Side-chain recognition between a minibinder and a Fic/DOC family protein

The target was a Fic/DOC family protein from Gammaproteobacteria.

Target sequence: PYDLLYWCALHQALFGDIYHWAGELRTIDISKGTTRFCNINRITPEANRLFNQLAQENYLVGLPYDSLIVKLAENYSDLNVIHPFREGNGRAQRLLFEHIIIN

Starting binder sequence: MSKFDELLEEMSDEEFEKIFESGDVSNLPENLLEFIKKLGFSEEALEEAMKKGREKGLTGDQFITILRLLAAAA

Backbone model:
Amino acid sequence: PYDLLYWCALHQALFGDIYHWAGELRTIDISKGTTRFCNINRITPEANRLFNQLAQENYLVGLPYDSLIVKLAENYSDLNVIHPFREGNGRAQRLLFEHIIIN
Amino acid sequence: MSKFDELLEEMSDEEFEKIFESGDVSNLPENLLEFIKKLGFSEEALEEAMKKGREKGLTGDQFITILRLLAAAA
């Protein structure tokens, strides 16, 4: 099942040779421009909520493309706000959705 | 290089960002729009997805990633 632990495992796989903290959730709040990403105390509960919602939608399996593109844009955007890692969030999220959508 | 990537190269990132920000898919290169529609979704769905993404802070680059995923899954 796709969840926060899976997301962390993907980050570890991508960055384990580069960062000693690969796969670990960040411990400081971060922002980009005017966007404040999820507070560190809320990463786990918010990620769990979003992955539970995605699981309830059967990970978007079987949706016609008209529905799929809208749902994917919504879910991708919602998870982007979590931004659970110190660095490498973009690549880790892209890989996560590759697993969800192409598998 | 995928067909989708080839069609995207005919347009700059700045041009796509303008279309993503406006939500007016009629400004996409005709060949790219035809390819996207053959994947199985309408112009209306594409515009709705862009709108939903913008409302939640998605960038044009991230939206391209979504389109690339859908093209690969087709």
């Amino acid at each position: 099942p796709y969840d926060l632990l899976y997301w962390c495992a993907l980050h570890q796989a991508l960055f384990g040779d580069i960062y000693h903290w690969a796969g670990e959730l960040r411990t400081i709040d971060i922002s980009k421009g005017t966007t404040r990403f999820c507070n560190i105390n809320r990463i786990t509960p918010e990620a769990n909520r979003l992955f539970n919602q995605l699981a309830q939608e059967n990970y978007l399996v079987g949706l016609p493309y008209d529905s799929l593109i809208v749902k994917l844009a919504e879910n991708y955007s919602d998870l982007n706000v979590i931004h659970p890692f110190r660095e490498g969030n973009g690549r880790a999220q892209r890989l996560l959705f590759e697993h969800i959508i192409i598998n | 290089m995928s067909k989708f990537d080839e069609l995207l190269e005919e347009m700059s990132d700045e041009e796509f960002e303008k279309i993503f920000e406006s939500g007016d898919v009629s400004n996409l290169p005709e060949n790219l729009l035809e390819f996207i529609k053959k994947l199985g979704f309408s112009e209306e769905a594409l515009e709705e997805a862009m709108k939903k993404g913008r409302e939640k802070g998605l960038t044009g680059d991230q939206f391209i990633t979504i389109l690339r995923l859908l093209a690969a899954a087709a």

All structures and binding outcomes here came from computed predictions of the interface, and none was measured.

In the first trial, the L39I/F41V/T65D variant was predicted to bind better than the starting design. Binder Ile39 and Val41 still lay against target Tyr65, although Val41 no longer reached target Asp66. In the binder's fifth helix, Asp65 turned a simple contact with target Arg94 into a salt bridge. This charge pairing plausibly helped, but was not tested alone. The variant became the template for further substitutions.

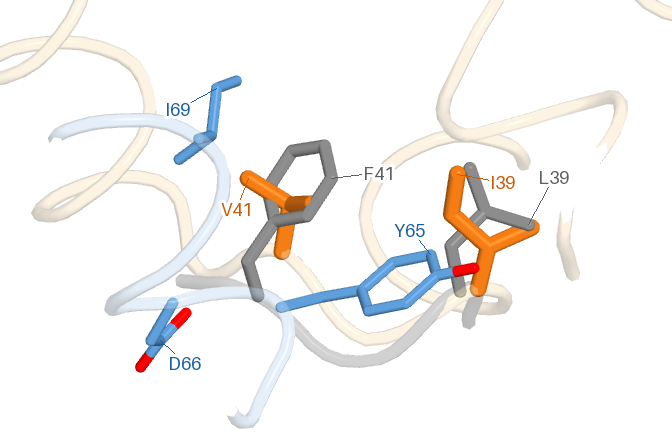
F41V and L39I near target Tyr65, Asp66 and Ile69, with old side chains gray, new ones orange and target residues blue. The close-ups each come from a single predicted structure, whose polar contacts are dashed; the text follows the consensus of the predictions, so the two can differ.

With S42Y/A49W, predicted binding fell sharply. Binder loop residue Ser42 had hydrogen-bonded to target Asp66 through backbone and side chain, whereas tyrosine found no lasting partner. In the fourth helix, Trp49 touched target Ile69 and Ala73 in place of Ile69 and Val70. The binder shifted position, suggesting that the added bulk did not fit.

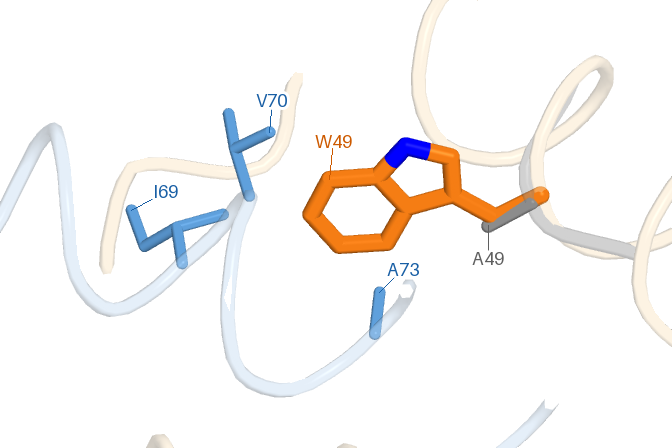
A49W near target Ile69, Val70 and Ala73, with the old binder laid onto the new pose.

K56Y/L70A pushed predicted binding downward. Tyrosine at binder position 56 could not keep lysine's salt bridge to target Asp78. Binder Leu70 had nestled among target Tyr65, Leu68, Ile69 and Leu72, a hydrophobic patch that alanine only grazed. Either loss could have accounted for the decline.

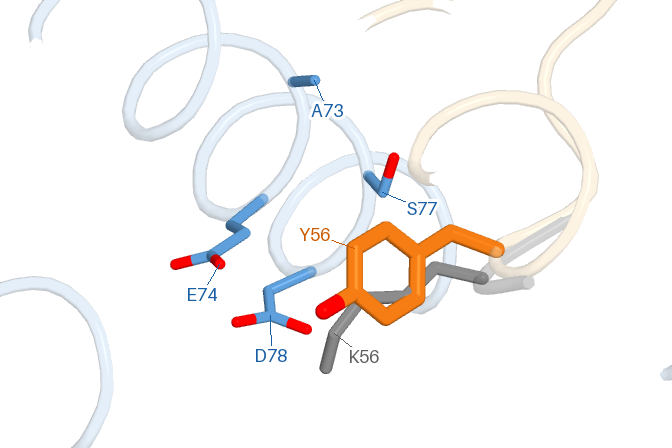
K56Y beside target Ala73, Glu74, Ser77 and Asp78.

For I39W/S42M/L58T, the predicted direction was downward. Binder Trp39 stayed against target Tyr65, and Thr58, in a loop, exchanged leucine's packing on target Ser77 for a hydrogen bond. Binder Met42 kept the backbone bond to target Asp66 but lacked serine's hydroxyl, and the lost side-chain bond may have contributed.

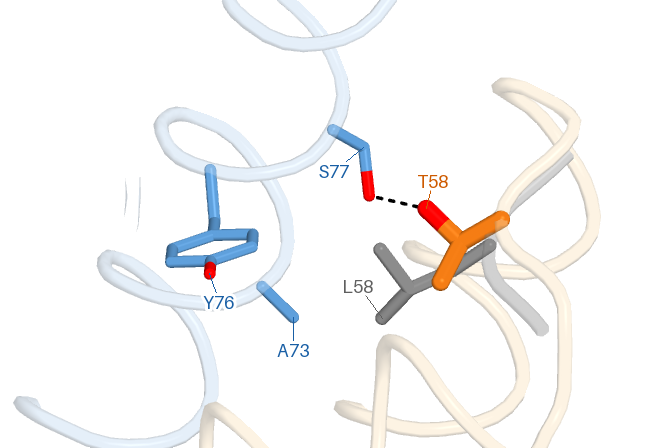
L58T beside target Ala73, Tyr76 and Ser77.

G53H/A73L greatly weakened predicted affinity. Binder His53 gained a hydrogen bond to target Ser77, and Leu73 added contacts with target Tyr65 and Ile102. However, binder Leu70 lost target Tyr65 and Leu72, and binder Phe63 lost target Ile69. The larger side chains may have disturbed packing worth more than they added.

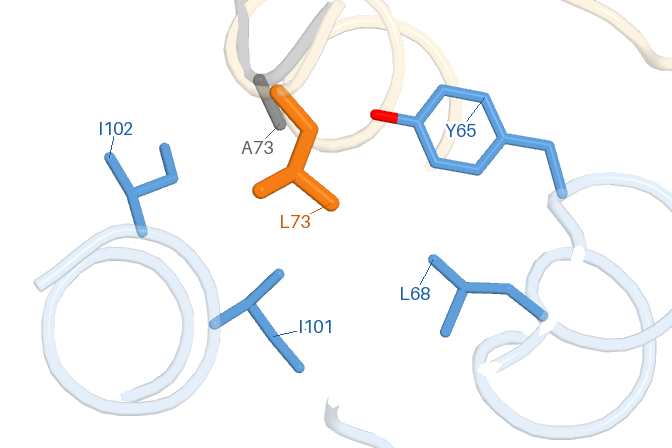
A73L near target Tyr65, Leu68, Ile101 and Ile102.

The G53M/L70V variant was a stronger predicted binder than the template. In the binder's fourth helix, Met53 rested on target Ala73, which glycine had hardly reached, probably filling a gap with its flexible, nonpolar chain. Binder Val70 held target Tyr65, Leu68 and Ile69, but gave up Leu72 and a backbone bond to Tyr65. Binder Gly40 also gained a backbone-to-backbone hydrogen bond with target Asp66. Neither substitution could be credited alone, and both were carried forward in the new template.

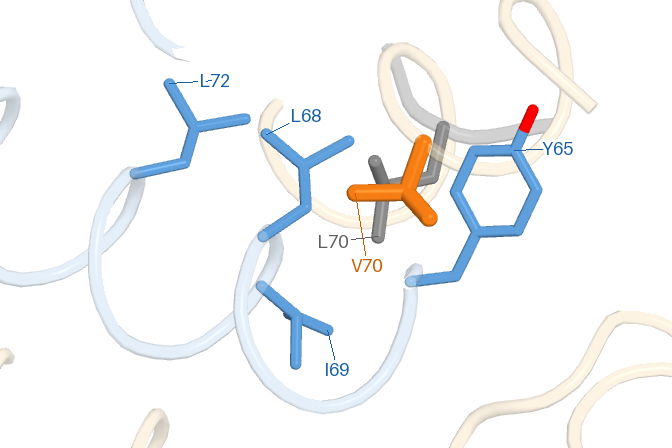
L70V among target Tyr65, Leu68, Ile69 and Leu72.

According to the prediction, L7G/Q62L/I66V bound worse than this template. Binder Leu62 touched target Asn80 but could not hydrogen-bond to it as glutamine had, while Val66 kept isoleucine's contacts with target Leu72 and Tyr76. Binder position 7 lay outside the interface, though glycine there might have destabilized the first helix.

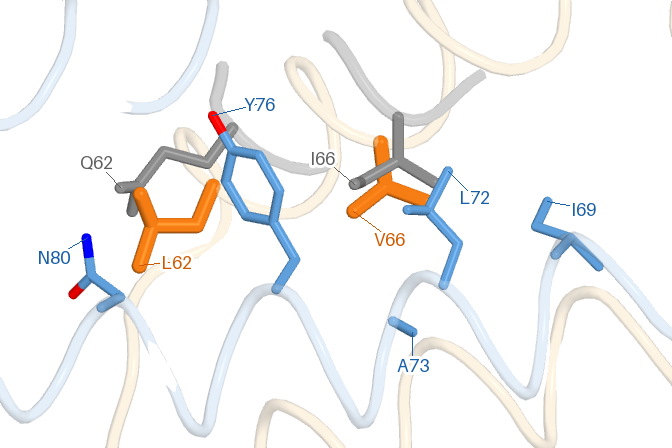
I66V and Q62L near target Ile69, Leu72, Ala73, Tyr76 and Asn80.

Under S42H/K56L/L69Y, predicted binding dropped steeply. Binder His42 preserved the hydrogen bonds to target Asp66, but Leu56 forfeited the salt bridge to target Asp78. In the fifth helix, Leu69 had fitted among target Leu72, Phe97, Glu98 and Ile102. Tyrosine reached target Tyr76 and the Arg94 backbone at the expense of Leu72 and Ile102, apparently a poor exchange.

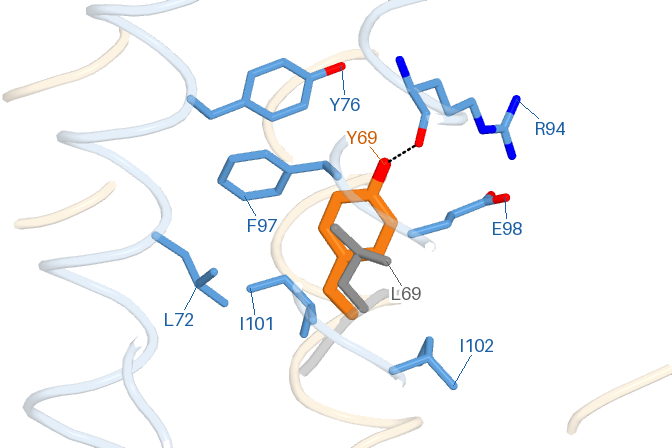
L69Y among target Leu72, Tyr76, Arg94, Phe97, Glu98, Ile101 and Ile102.

E6R/L58M moved predicted binding essentially nowhere, and the template was retained. Binder position 6 lay away from the target, and Met58 reproduced leucine's contacts with target Tyr76, Ser77 and Asn80. Binder Gln62 lost its hydrogen bond to target Asn80 at no evident cost, suggesting that this bond was dispensable.

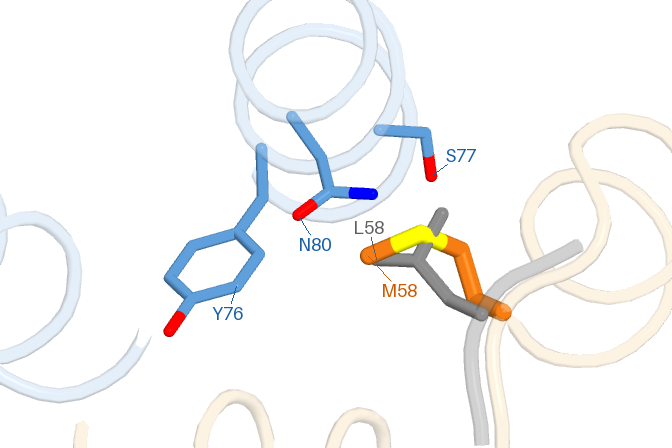
L58M beside target Tyr76, Ser77 and Asn80.

For S42N/I66L/A74Y, the prediction showed no clear movement in binding, so the template stood. Binder Asn42 kept a side-chain hydrogen bond to target Asp66, and Leu66 covered target Leu72 and Tyr76 while adding Ala73. At the binder's end, Tyr74 gained a backbone bond to target Tyr65. Similar chemistry at positions 42 and 66 probably preserved the fit.

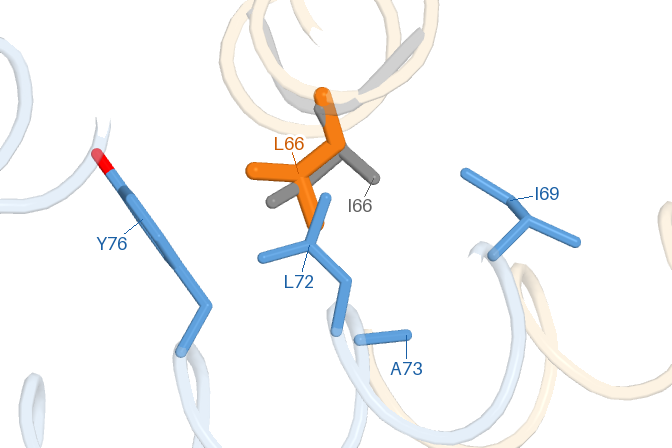
I66L near target Ile69, Leu72, Ala73 and Tyr76.

V41H/K52Q/F63M weakened predicted affinity. Binder His41 and Gln52 formed hydrogen bonds to the backbone of target Tyr65 and Glu74, respectively. However, Gln52 lost lysine's contact with target Val70, and binder Met63 only brushed target Ile69, where phenylalanine had rested. The new polar bonds seemingly did not repay the lost nonpolar contact.

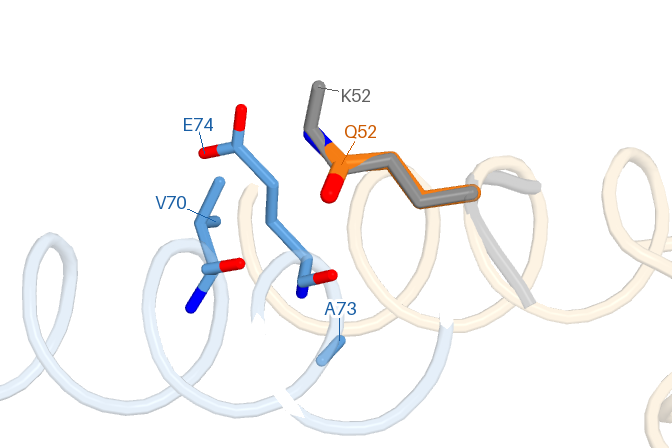
K52Q near target Val70, Ala73 and Glu74.

The S42A/L46Y/V70S variant was a far weaker predicted binder than the template. Binder Tyr46 gained contact with target Ile69, but Ala42 kept only the backbone bond to target Asp66. Binder Ser70 all but abandoned target Tyr65, Leu68 and Ile69, and a small polar side chain was probably ill suited to that hydrophobic patch.

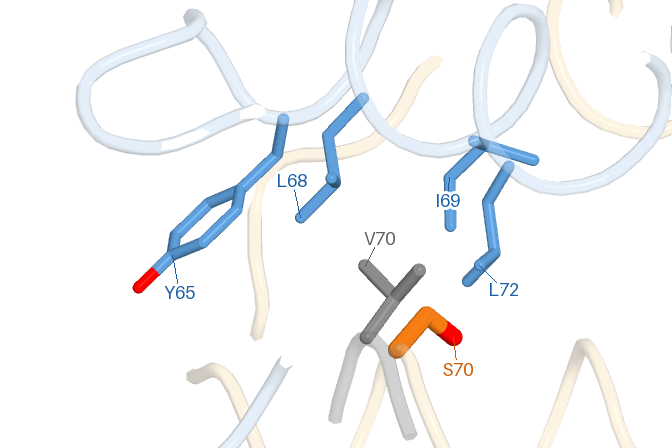
V70S among target Tyr65, Leu68, Ile69 and Leu72.

In the prediction, I66P/V70A bound worse than the template. Binder Pro66 still met target Leu72 and Tyr76, although proline lacks an amide hydrogen and may have strained the fifth helix. Binder Ala70 only skimmed the patch that valine had occupied, as it had when replacing leucine.

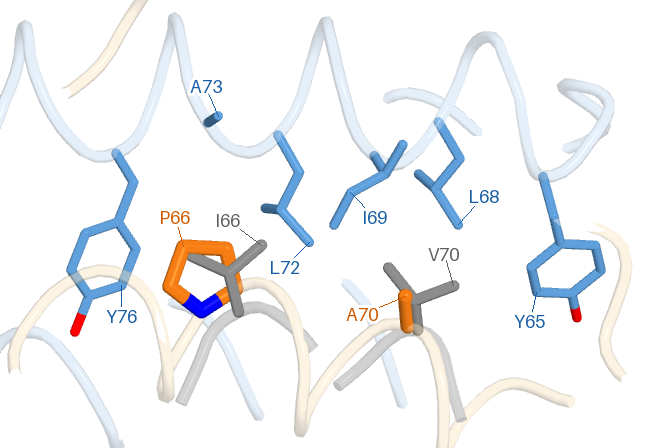
I66P and V70A near target Tyr65, Leu68, Ile69, Leu72, Ala73 and Tyr76.

With V41F/M53A/V70A, predicted binding went down. Binder Phe41 touched the same target residues as valine, Tyr65 and Ile69. Binder Ala53 lost methionine's contact with target Ala73, and Ala70 again fell short of the hydrophobic patch. Both truncations probably left space unfilled.

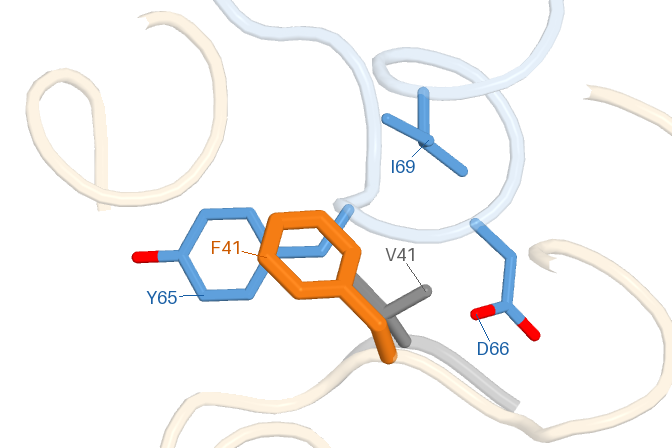
V41F beside target Tyr65, Asp66 and Ile69.

E10Q/I66V left predicted binding about where it was, and the template was kept. Binder position 10 lay outside the interface, and Val66 maintained contact with target Leu72 and Tyr76. This tolerance suggested that the earlier decline with L7G/Q62L/I66V arose from one or both of the other substitutions.

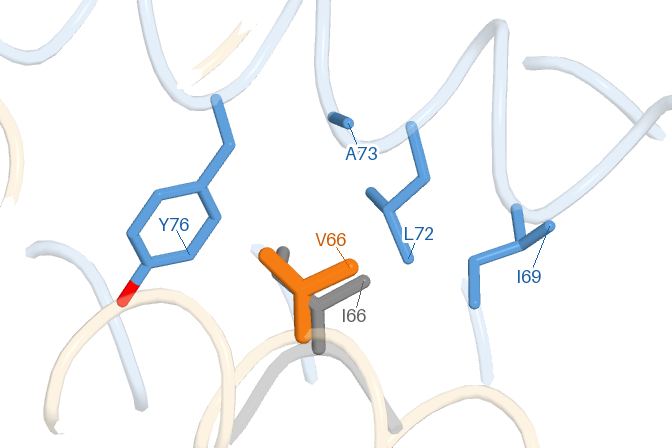
I66V near target Ile69, Leu72, Ala73 and Tyr76.

For A49L/L69T, the predicted direction was steeply downward. Binder Leu49 reached target Ala73 while binder Met53 lost it, hinting at crowding. The shorter, more polar binder Thr69 touched target Ile101 but surrendered Phe97 and Ile102. Binder Arg68 also came near the like charge of target Arg94. Each of these changes could have contributed.

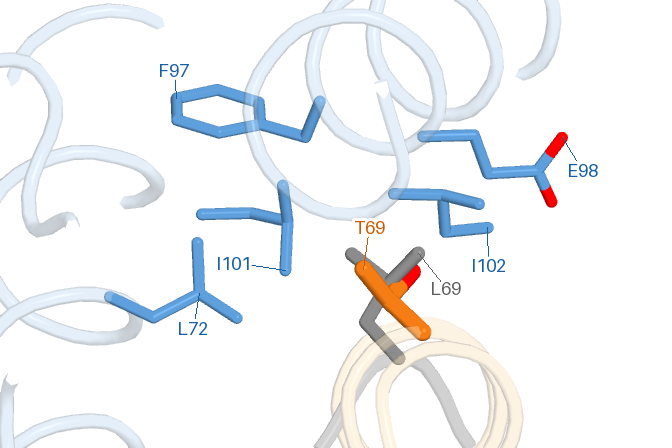
L69T among target Leu72, Phe97, Glu98, Ile101 and Ile102.

The best design overall was therefore the template from the sixth trial, L39I/F41V/G53M/T65D/L70V. It was predicted to bind far better than the starting design, through a confidently modelled interface.

Final binder sequence: MSKFDELLEEMSDEEFEKIFESGDVSNLPENLLEFIKKIGVSEEALEEAMKKMREKGLTGDQFIDILRLVAAAA

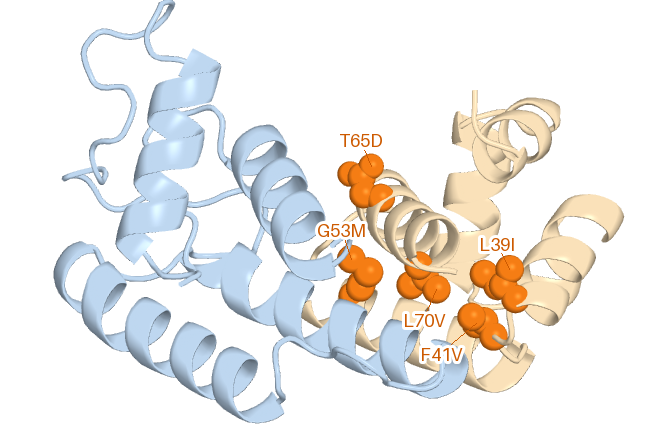
The whole final complex, with the target pale blue, the binder pale orange and side chains that differ from the start as orange spheres.

Because substitutions were always combined, the preferences of individual positions remained inferences. The predictions favored a hydrophobic core supplied by the binder's fifth helix: valine or leucine at 70 against target Tyr65, Leu68 and Ile69; leucine at 69 against target Leu72, Phe97 and Ile102; and isoleucine, valine or leucine at 66 against target Leu72 and Tyr76. Around it, they favored binder Val41 and Phe63 on target Ile69, a small Ala49, Met53 on target Ala73, and leucine or methionine at 58. At the edges, they favored binder Asp65 opposite target Arg94, binder Lys56 opposite target Asp78, and a compact hydrogen-bonding residue, serine or asparagine, at binder position 42 beside target Asp66.

The predictions disfavored variants with alanine or serine at binder position 70, tyrosine or threonine at 69, proline at 66, added bulk at 49 or 73, or no positive charge at 56. Extra hydrogen bonds generally did not improve predicted binding when they came at the expense of close hydrophobic fit.